Side-chain swaps in a minibinder against a SAM-dependent methyltransferase

The starting design was a helical minibinder of 63 residues, modelled against a SAM-dependent methyltransferase from a Paracoccaceae bacterium. All structures and binding outcomes described here were estimated by computation, and none was measured.

Target sequence: MIKPTSSHAKNYRRTLNDSKNDPRLTTDVFYRNKDPIVKALTPYLEELDGQVLEIGSGTGQHLINLAQKFPNITWQGSDLDEIHCKSTDAWAKDQSLNILKTLKLDASTDWANTVEHLKEFDLIFSMNVIHIAPISVINGFFENANQILKKGGLTIFYGPFKKGNNYHGEGNKIFDQKLKRENPNWGLRCMNNIIKLAKVTDFLHYKTIEMPANNHVLVFKKLN

Starting binder: MEFYESQLDMVLALLVYMLEQGEITLEEFKALVDKFAKEFGYAPDDPYFQMLKKKYRAEADAL

Computed backbone of the complex, before any changes:
Amino acid sequence: MIKPTSSHAKNYRRTLNDSKNDPRLTTDVFYRNKDPIVKALTPYLEELDGQVLEIGSGTGQHLINLAQKFPNITWQGSDLDEIHCKSTDAWAKDQSLNILKTLKLDASTDWANTVEHLKEFDLIFSMNVIHIAPISVINGFFENANQILKKGGLTIFYGPFKKGNNYHGEGNKIFDQKLKRENPNWGLRCMNNIIKLAKVTDFLHYKTIEMPANNHVLVFKKLN
Amino acid sequence: MEFYESQLDMVLALLVYMLEQGEITLEEFKALVDKFAKEFGYAPDDPYFQMLKKKYRAEADAL
């Protein structure tokens, strides 16, 4: 029996105090990749005065970090796991940030309807989600993003990828093997296949950015 | 149910499984731990990496 969402939702640890009254979660991975991620996203965010949606906010640490650096943007976090939503909201508390209350959102559904009341978004991004979800979530991601993005709006993925049957490093190959053992529908996605899926829903591959530790940022632009 | 915090955590867990199955030797396991930590951008003295290294070395030694 495959449980694709449980391992996905439980990759984080609690704060140092780990009390029942402090729902904030942390990951050491955030501290390692936060600055490279900000640098890679800055060209698309620095002059933006609009709305940005995150799919799969996790602990919320990236969302809060971005909201602190780009305060003119209205930030909407989301996650499948309510524990993650509470963590994200707790990180935002008492910071006077332009962050909306985190939405519980299952990326495998027709989730565009849950955010349509916010009008159109300028940018949607997702970090470390699409390799721990079935390929159908990627198809649904572009279909739903098309409904809520402005014309010319962006959708951005960050994480590990592969090129066909080739890996960017031996560690990535072993990681892909472990992912598939956890869930046969998980795995590193081929960049060219994502590009083809994007075209079906009028998303043009705009840029690939190489990141530390053999990760990548993939940028897609909505044409219509 | 297993809970993993990082790519490195998941990769090291698979290395212990491979050692258990006889697919790699203990010496290969030790070398791959350091190799994959470096590939994923961890310095040798990184406290998180050192915690993982200790954890999975203990699991490997218990086999």

The binder lay mainly against the target helix running from Glu170 to Glu182. From its first helix, Gln7, Met10, Val11 and Leu14 covered a surface formed by the target's Ile174, Phe175, Gln177, Lys178 and Leu179, while Tyr17 reached the target's Arg181. From its second helix, Lys35, Phe36, Glu39 and Phe40 gathered around the target's Gly169, Glu170 and Gly171. Near the binder's N-terminus, Tyr4 hydrogen-bonded to target Lys178 and Glu5 paired with target Arg13. On another flank, binder Tyr42 and Tyr48 rested on target Arg32 and Asp28, respectively.

Each trial made one or two swaps in the binder and was compared with the parent, the best design up to that point.

Trial 1. F40L was predicted to be strongly unfavorable for binding. In the parent, Phe40 of the second helix lay on the target's Gly171 and made a backbone hydrogen bond to its Arg32. The leucine variant could not be placed reliably. Glycine leaves the backbone of a helix exposed, and a flat ring may cover such a patch better than a branched side chain.

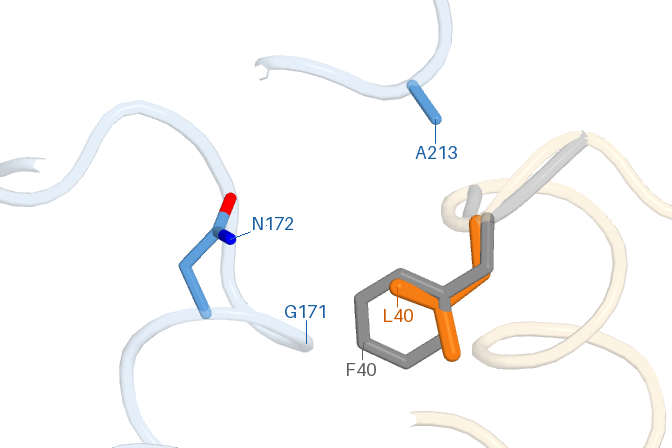
F40L is laid onto the parent's pose near Gly171, Asn172 and Ala213, with the old side chain gray, the new one orange and target residues blue. Dashes in these pictures mark polar contacts in a single prediction; the text counts only contacts that most of the models share.

Trial 2. For E5K with K35R, predicted binding was much lower, and no dependable pose emerged. The binder's Glu5 had formed a salt bridge with target Arg13, and its Lys35 another with target Glu170. Lysine at position 5 would turn attraction into repulsion, whereas arginine at 35 kept the charge but changed its shape and reach. Either could have contributed.

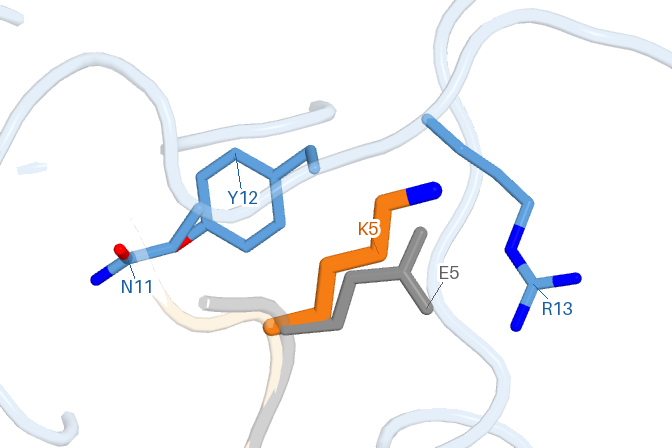
E5K is laid onto the parent's pose beside target Asn11, Tyr12 and Arg13.

Trial 3. According to the prediction, the V11F and Y42G variant bound far worse than the parent. Val11 of the first helix had nestled against the target's Ile174 and Phe175, and Tyr42, in a loop, had leaned on its Arg32. The variant had no convincing placement. Phenylalanine may have crowded the first site, while glycine removed a ring from the second and probably loosened the loop.

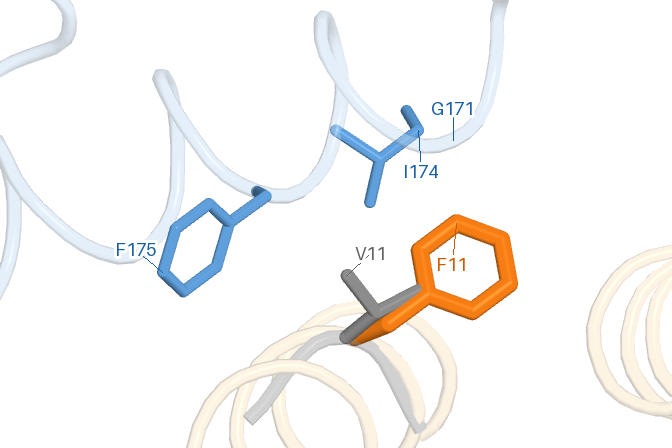
V11F is laid onto the parent's pose next to target Gly171, Ile174 and Phe175.

Trial 4. Under K35F, the modelled interaction was strongly disfavored. Phenylalanine could not reproduce the salt bridge from the binder's Lys35 to the target's Glu170, and the pose became uncertain. Since this swap came alone, it suggested that an exposed carboxylate was better met by a positive charge than by a nonpolar ring.

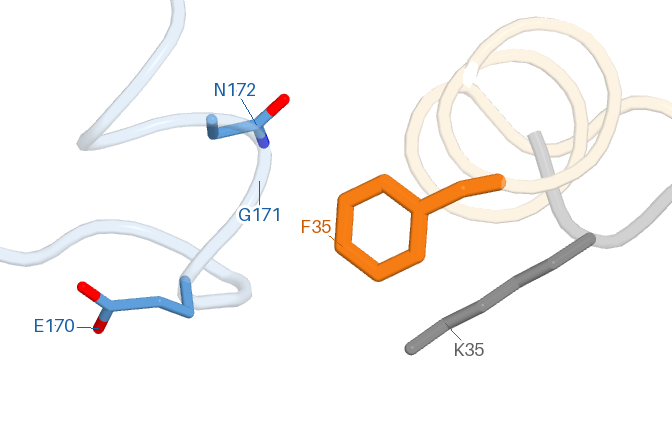
K35F is shown with target Glu170, Gly171 and Asn172.

Trial 5. Given V11A, the model expected greatly diminished binding and found no secure pose. Alanine suits a helix, but it lacks the two methyl groups with which the binder's Val11 had met target Ile174 and Phe175, so it probably left a gap. Together with trial 3, this pointed tentatively to a site that fitted a medium-sized hydrophobic residue.

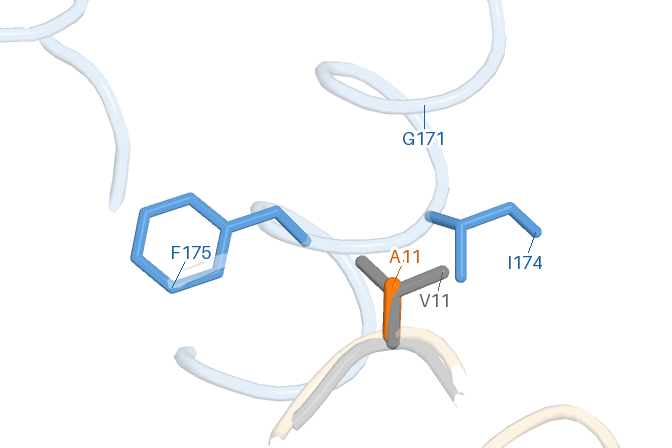
V11A is shown facing target Gly171, Ile174 and Phe175.

Trial 6. From what the model said, D46Y likely weakened binding a great deal. The binder's loop residue Asp46 had only grazed target Arg32, yet the tyrosine variant lacked a reliable pose. So slight a contact did not explain the result, although aspartate may have supplied a useful nearby charge or helped to shape the loop.

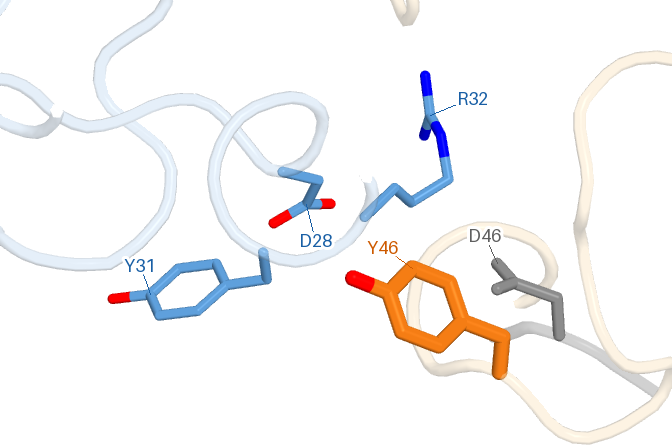
D46Y is shown near target Asp28, Tyr31 and Arg32.

Trial 7. E2D with K35I came out as strongly unfavorable in the prediction, with no settled pose. The binder's Glu2 had made no lasting contact, whereas isoleucine at 35 gave up the salt bridge to target Glu170 and put a β-branched residue in a helix. Trial 4 made the lost lysine the likelier cause, though the swaps were not separated.

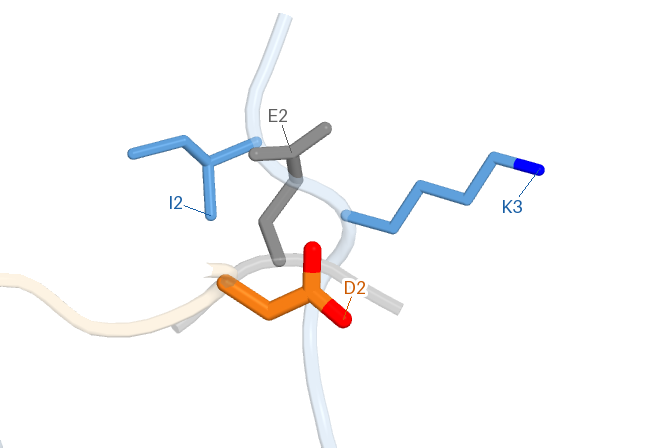
E2D is shown with target Ile2 and Lys3.

Trial 8. For M1F, predicted binding was higher. Neither methionine nor phenylalanine at the binder's first position held a steady contact with the target, so the contacts did not account for the gain. The variant became the parent. In its model, binder Glu2 touched target Ile2, and binder Glu5 lay near the like-charged target Asp28 instead of pairing with Arg13.

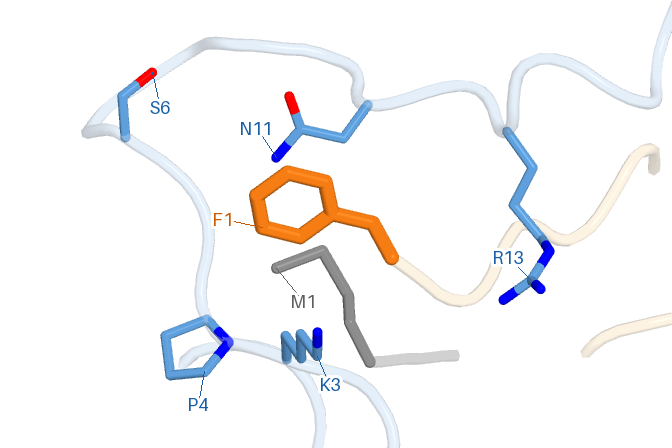
M1F is shown with target Lys3, Pro4, Ser6, Asn11 and Arg13.

Trial 9. The variant carrying F3N and F40Y was predicted to bind far worse than the new parent. The binder's Phe3 had just brushed target Asn11, and its Phe40 had covered target Gly171. One swap replaced a ring with a small amide, and the other added a hydroxyl that would need room and a partner. Without a trustworthy pose, neither could be singled out.

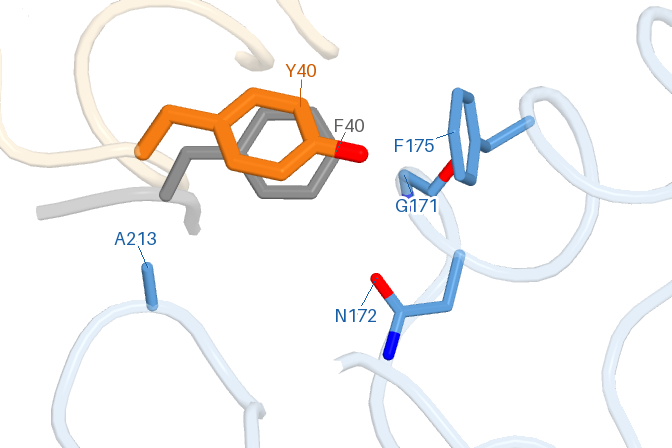
F40Y is shown among target Gly171, Asn172, Phe175 and Ala213.

Trial 10. Under Y48E, the predicted interaction was essentially unaffected. Tyr48, in the binder's third helix, had rested on target Asp28. Glutamate gained a salt bridge to target Arg32 but brought its negative charge close to that aspartate, and the two effects may have cancelled. The parent kept its tyrosine.

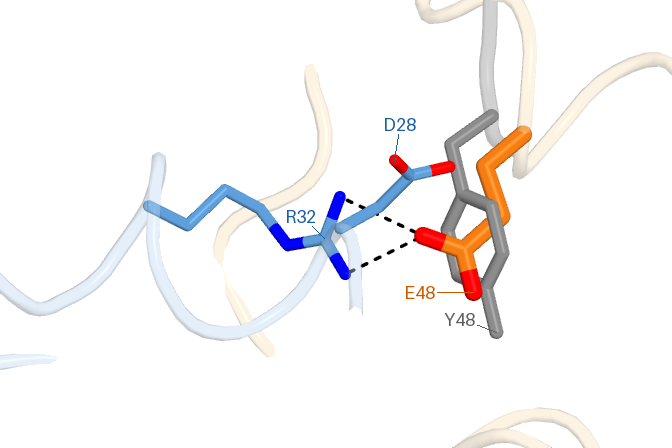
Y48E is shown with target Asp28 and Arg32.

Trial 11. Given M10F, expected binding fell sharply, and the binder could no longer be placed with confidence. Met10 of its first helix had fitted among the target's Phe175, Lys178 and Leu179. A flexible, unbranched side chain can bend to meet all three, whereas a rigid ring, though also hydrophobic, probably could not.

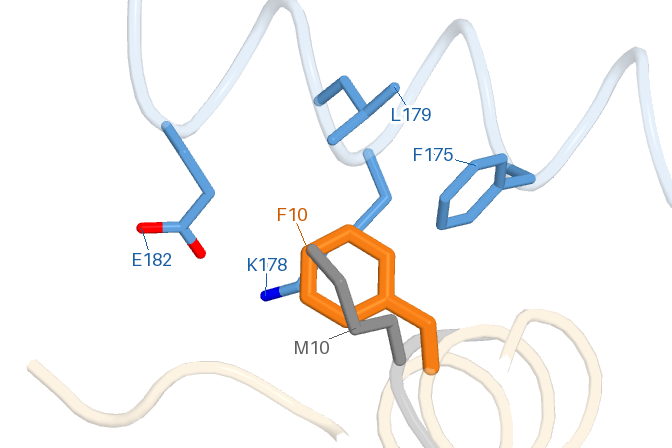
M10F is shown among target Phe175, Lys178, Leu179 and Glu182.

Trial 12. Going by the model, F36Y with F40Y likely reduced binding severely. The binder's Phe36 had lain across target Glu170, Gly171 and Ile174, with Phe40 one turn along, also on Gly171. No clear pose remained once both rings carried hydroxyls. Burying a hydroxyl without a partner is costly, which might have applied here, but the pair did not reveal at which position.

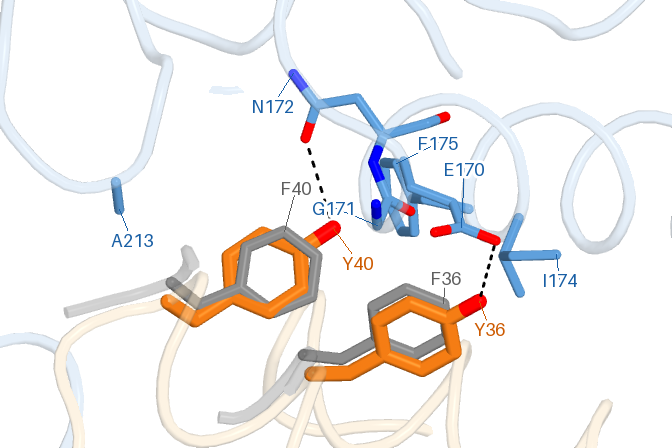
F36Y and F40Y are shown around target Glu170, Gly171, Asn172, Ile174 and Phe175.

Trial 13. E39T was unfavorable by prediction. The binder's Glu39 had sat against target Gly169 and hydrogen-bonded to the backbone of Glu170 and Gly171. The variant adopted a different pose, in which Thr39 merely skimmed target Glu143. Backbone NH groups at the start of a helix welcome a carboxylate, and the short, neutral threonine probably could not provide the same anchor.

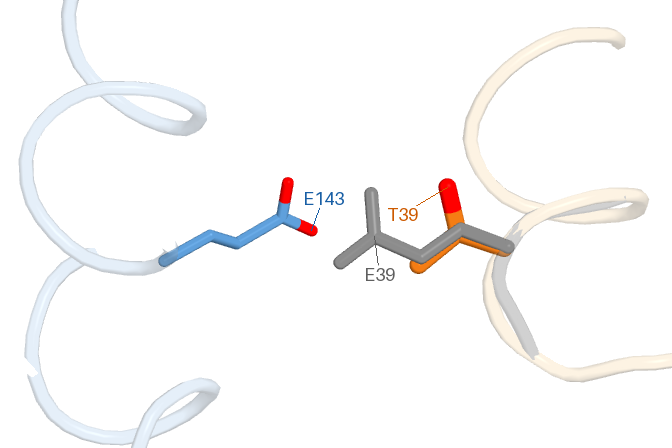
E39T is shown near target Glu143, with the old binder laid onto the new pose.

Trial 14. For Y4F with E5D, modelled binding was far lower. The binder's Phe4 still lay against target Lys178 but had lost the tyrosine's hydrogen bond to it. Its Asp5 touched target Tyr12, where Glu5 had been close to target Asp28. The missing hydroxyl was a plausible cause, although this trial alone could not clear the shortened acid.

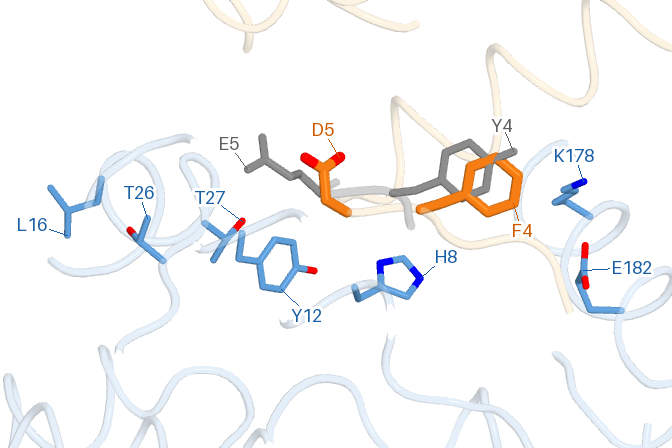
Y4F and E5D are shown with target residues including Tyr12, Thr27, Lys178 and Glu182.

Trial 15. According to the prediction, the E2G variant bound less well than the parent. The binder's Glu2 had touched target Ile2, and glycine kept no steady contact. Losing that contact, or making the binder's N-terminus more flexible, may have been responsible.

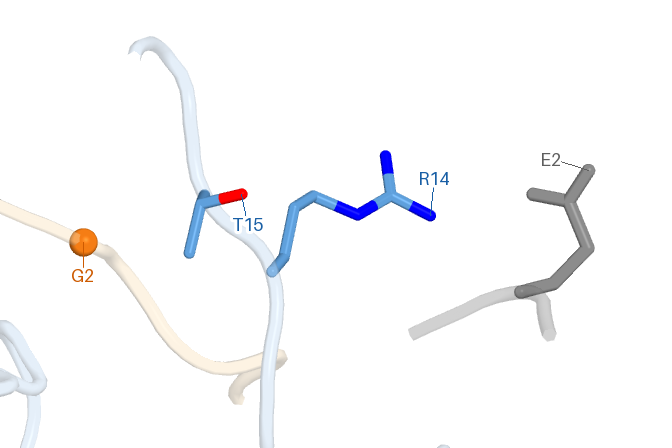
E2G is shown near target Arg14 and Thr15, with the old binder laid onto the new pose.

Trial 16. Under L14E with F40Y, the predicted interaction was strongly favored. The binder's Glu14 kept the leucine's packing against target Ile174, Gln177 and Lys178, and added a hydrogen bond to Gln177 and a salt bridge to Arg181. Its carbon stem and charged tip thus suited a place where nonpolar surface gave way to polar side chains. Binder Tyr40 stayed on target Gly171, reached Ala213, and hydrogen-bonded to Asn172 and to the backbone of Gly171 and Asn172, while its own backbone bonded to Arg32. Elsewhere, binder Gln7 and Glu39 gained hydrogen bonds to target Asn215 and Asn214, respectively, and binder Met18 met target Ile174. Neither swap was tried alone, and F40Y had appeared in two poorly rated pairs, so the credit belonged to the combination. Both were carried into the new parent.

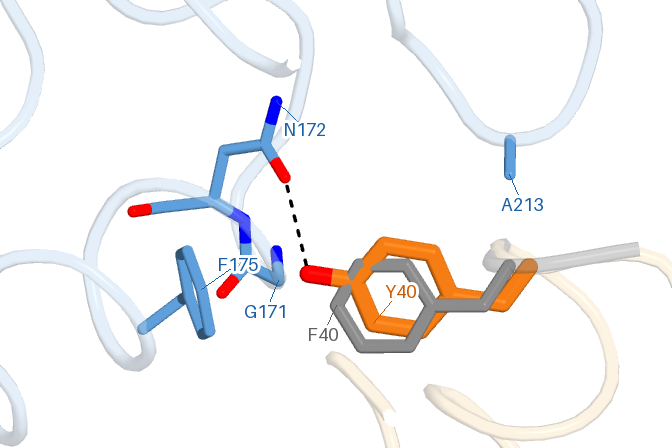
F40Y is shown with target Gly171, Asn172, Phe175 and Ala213.

Trial 17. Given E5D, the model expected virtually unaltered binding. The binder's Glu5 had remained near target Asp28, and Asp5 instead formed a salt bridge with target Arg13. That apparently better pairing brought no clear gain, perhaps because the loop was mobile, and it was not kept. The result cast more suspicion on Y4F in trial 14, although the parents differed.

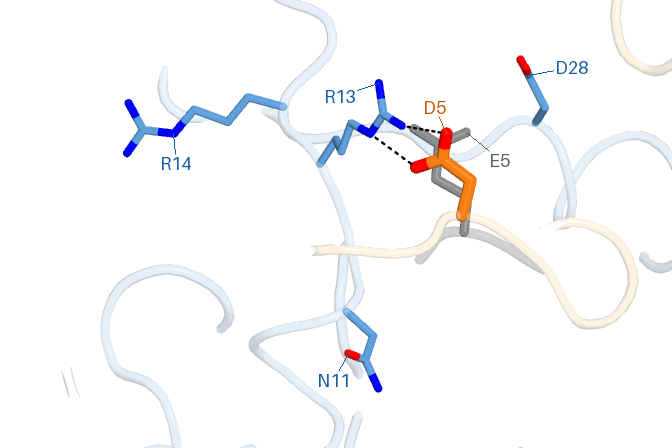
E5D is shown with target Asn11, Arg13, Arg14 and Asp28.

Trial 18. By the model's account, F36N with Y42E likely diminished binding greatly. The binder's Asn36 hydrogen-bonded to the backbone of target Gly171 but gave up the ring's packing on Glu170, Gly171 and Ile174. Binder Glu42 stayed against target Arg32 and added a salt bridge. The pose shifted, separating binder Phe3 from target Lys10 and binder Met18 from target Ile174, and breaking the backbone bond from Tyr40 to Arg32. The new polar contacts apparently did not repay the lost packing, whichever swap mattered more.

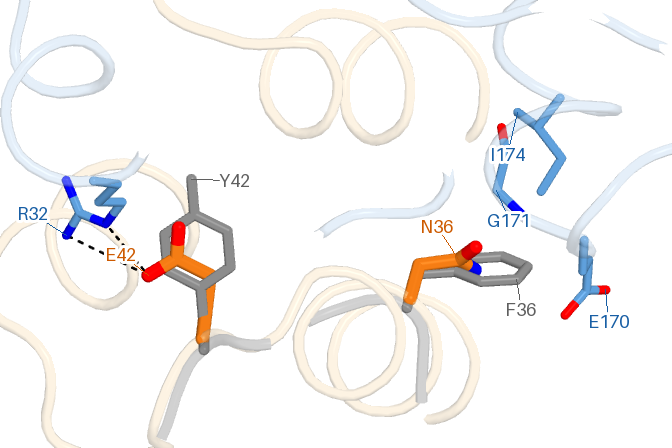
F36N and Y42E are shown with target Arg32, Glu170, Gly171 and Ile174.

The best design was the variant from trial 16, carrying M1F, L14E and F40Y. It was predicted to bind far better than the starting design, with a confidently modelled interface in which binder Phe1 now rested on target Glu182 and binder Asp46 paired with target Arg32.

Final binder: FEFYESQLDMVLAELVYMLEQGEITLEEFKALVDKFAKEYGYAPDDPYFQMLKKKYRAEADAL

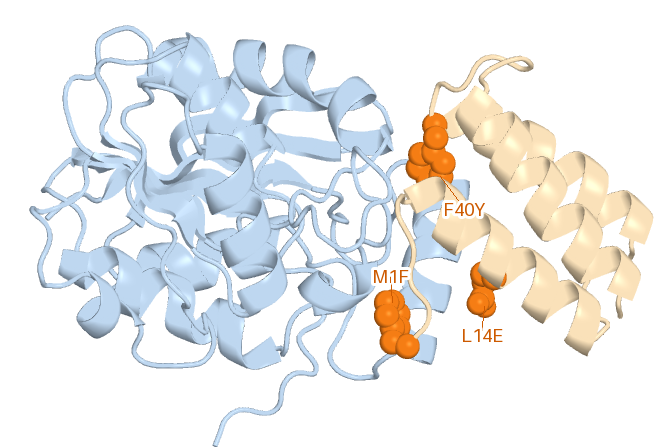
The final complex is shown with the target pale blue, the binder pale orange and the side chains that differ from the start as orange spheres.

For this target, the predictions favored a closely fitted nonpolar center with polar contacts around it. Over the target's Ile174, Phe175 and Leu179, the binder did best with a flexible methionine at 10 and a compact valine at 11. Over target Gly171, it did best with aromatic rings at 36 and 40. Tyrosine at 40, reaching target Asn172, was favored together with glutamate at 14, reaching target Gln177 and Arg181. At the rim, the predictions favored lysine at 35 for target Glu170, glutamate at 39 for the neighboring backbone and, less certainly, the hydroxyl of Tyr4 for target Lys178. They also preferred Phe1, for unclear reasons, and aspartate over tyrosine at 46.

The changes to avoid, by the same predictions, were a ring at binder position 10, a smaller residue at 11, leucine at 40, a nonpolar residue at 35, threonine at 39 and glycine at 2. Extra salt bridges from positions 5 and 48 made little difference, and trading the rings at 36 and 42 together for polar contacts was strongly disfavored. New polar groups looked most useful where they preserved the packing already present.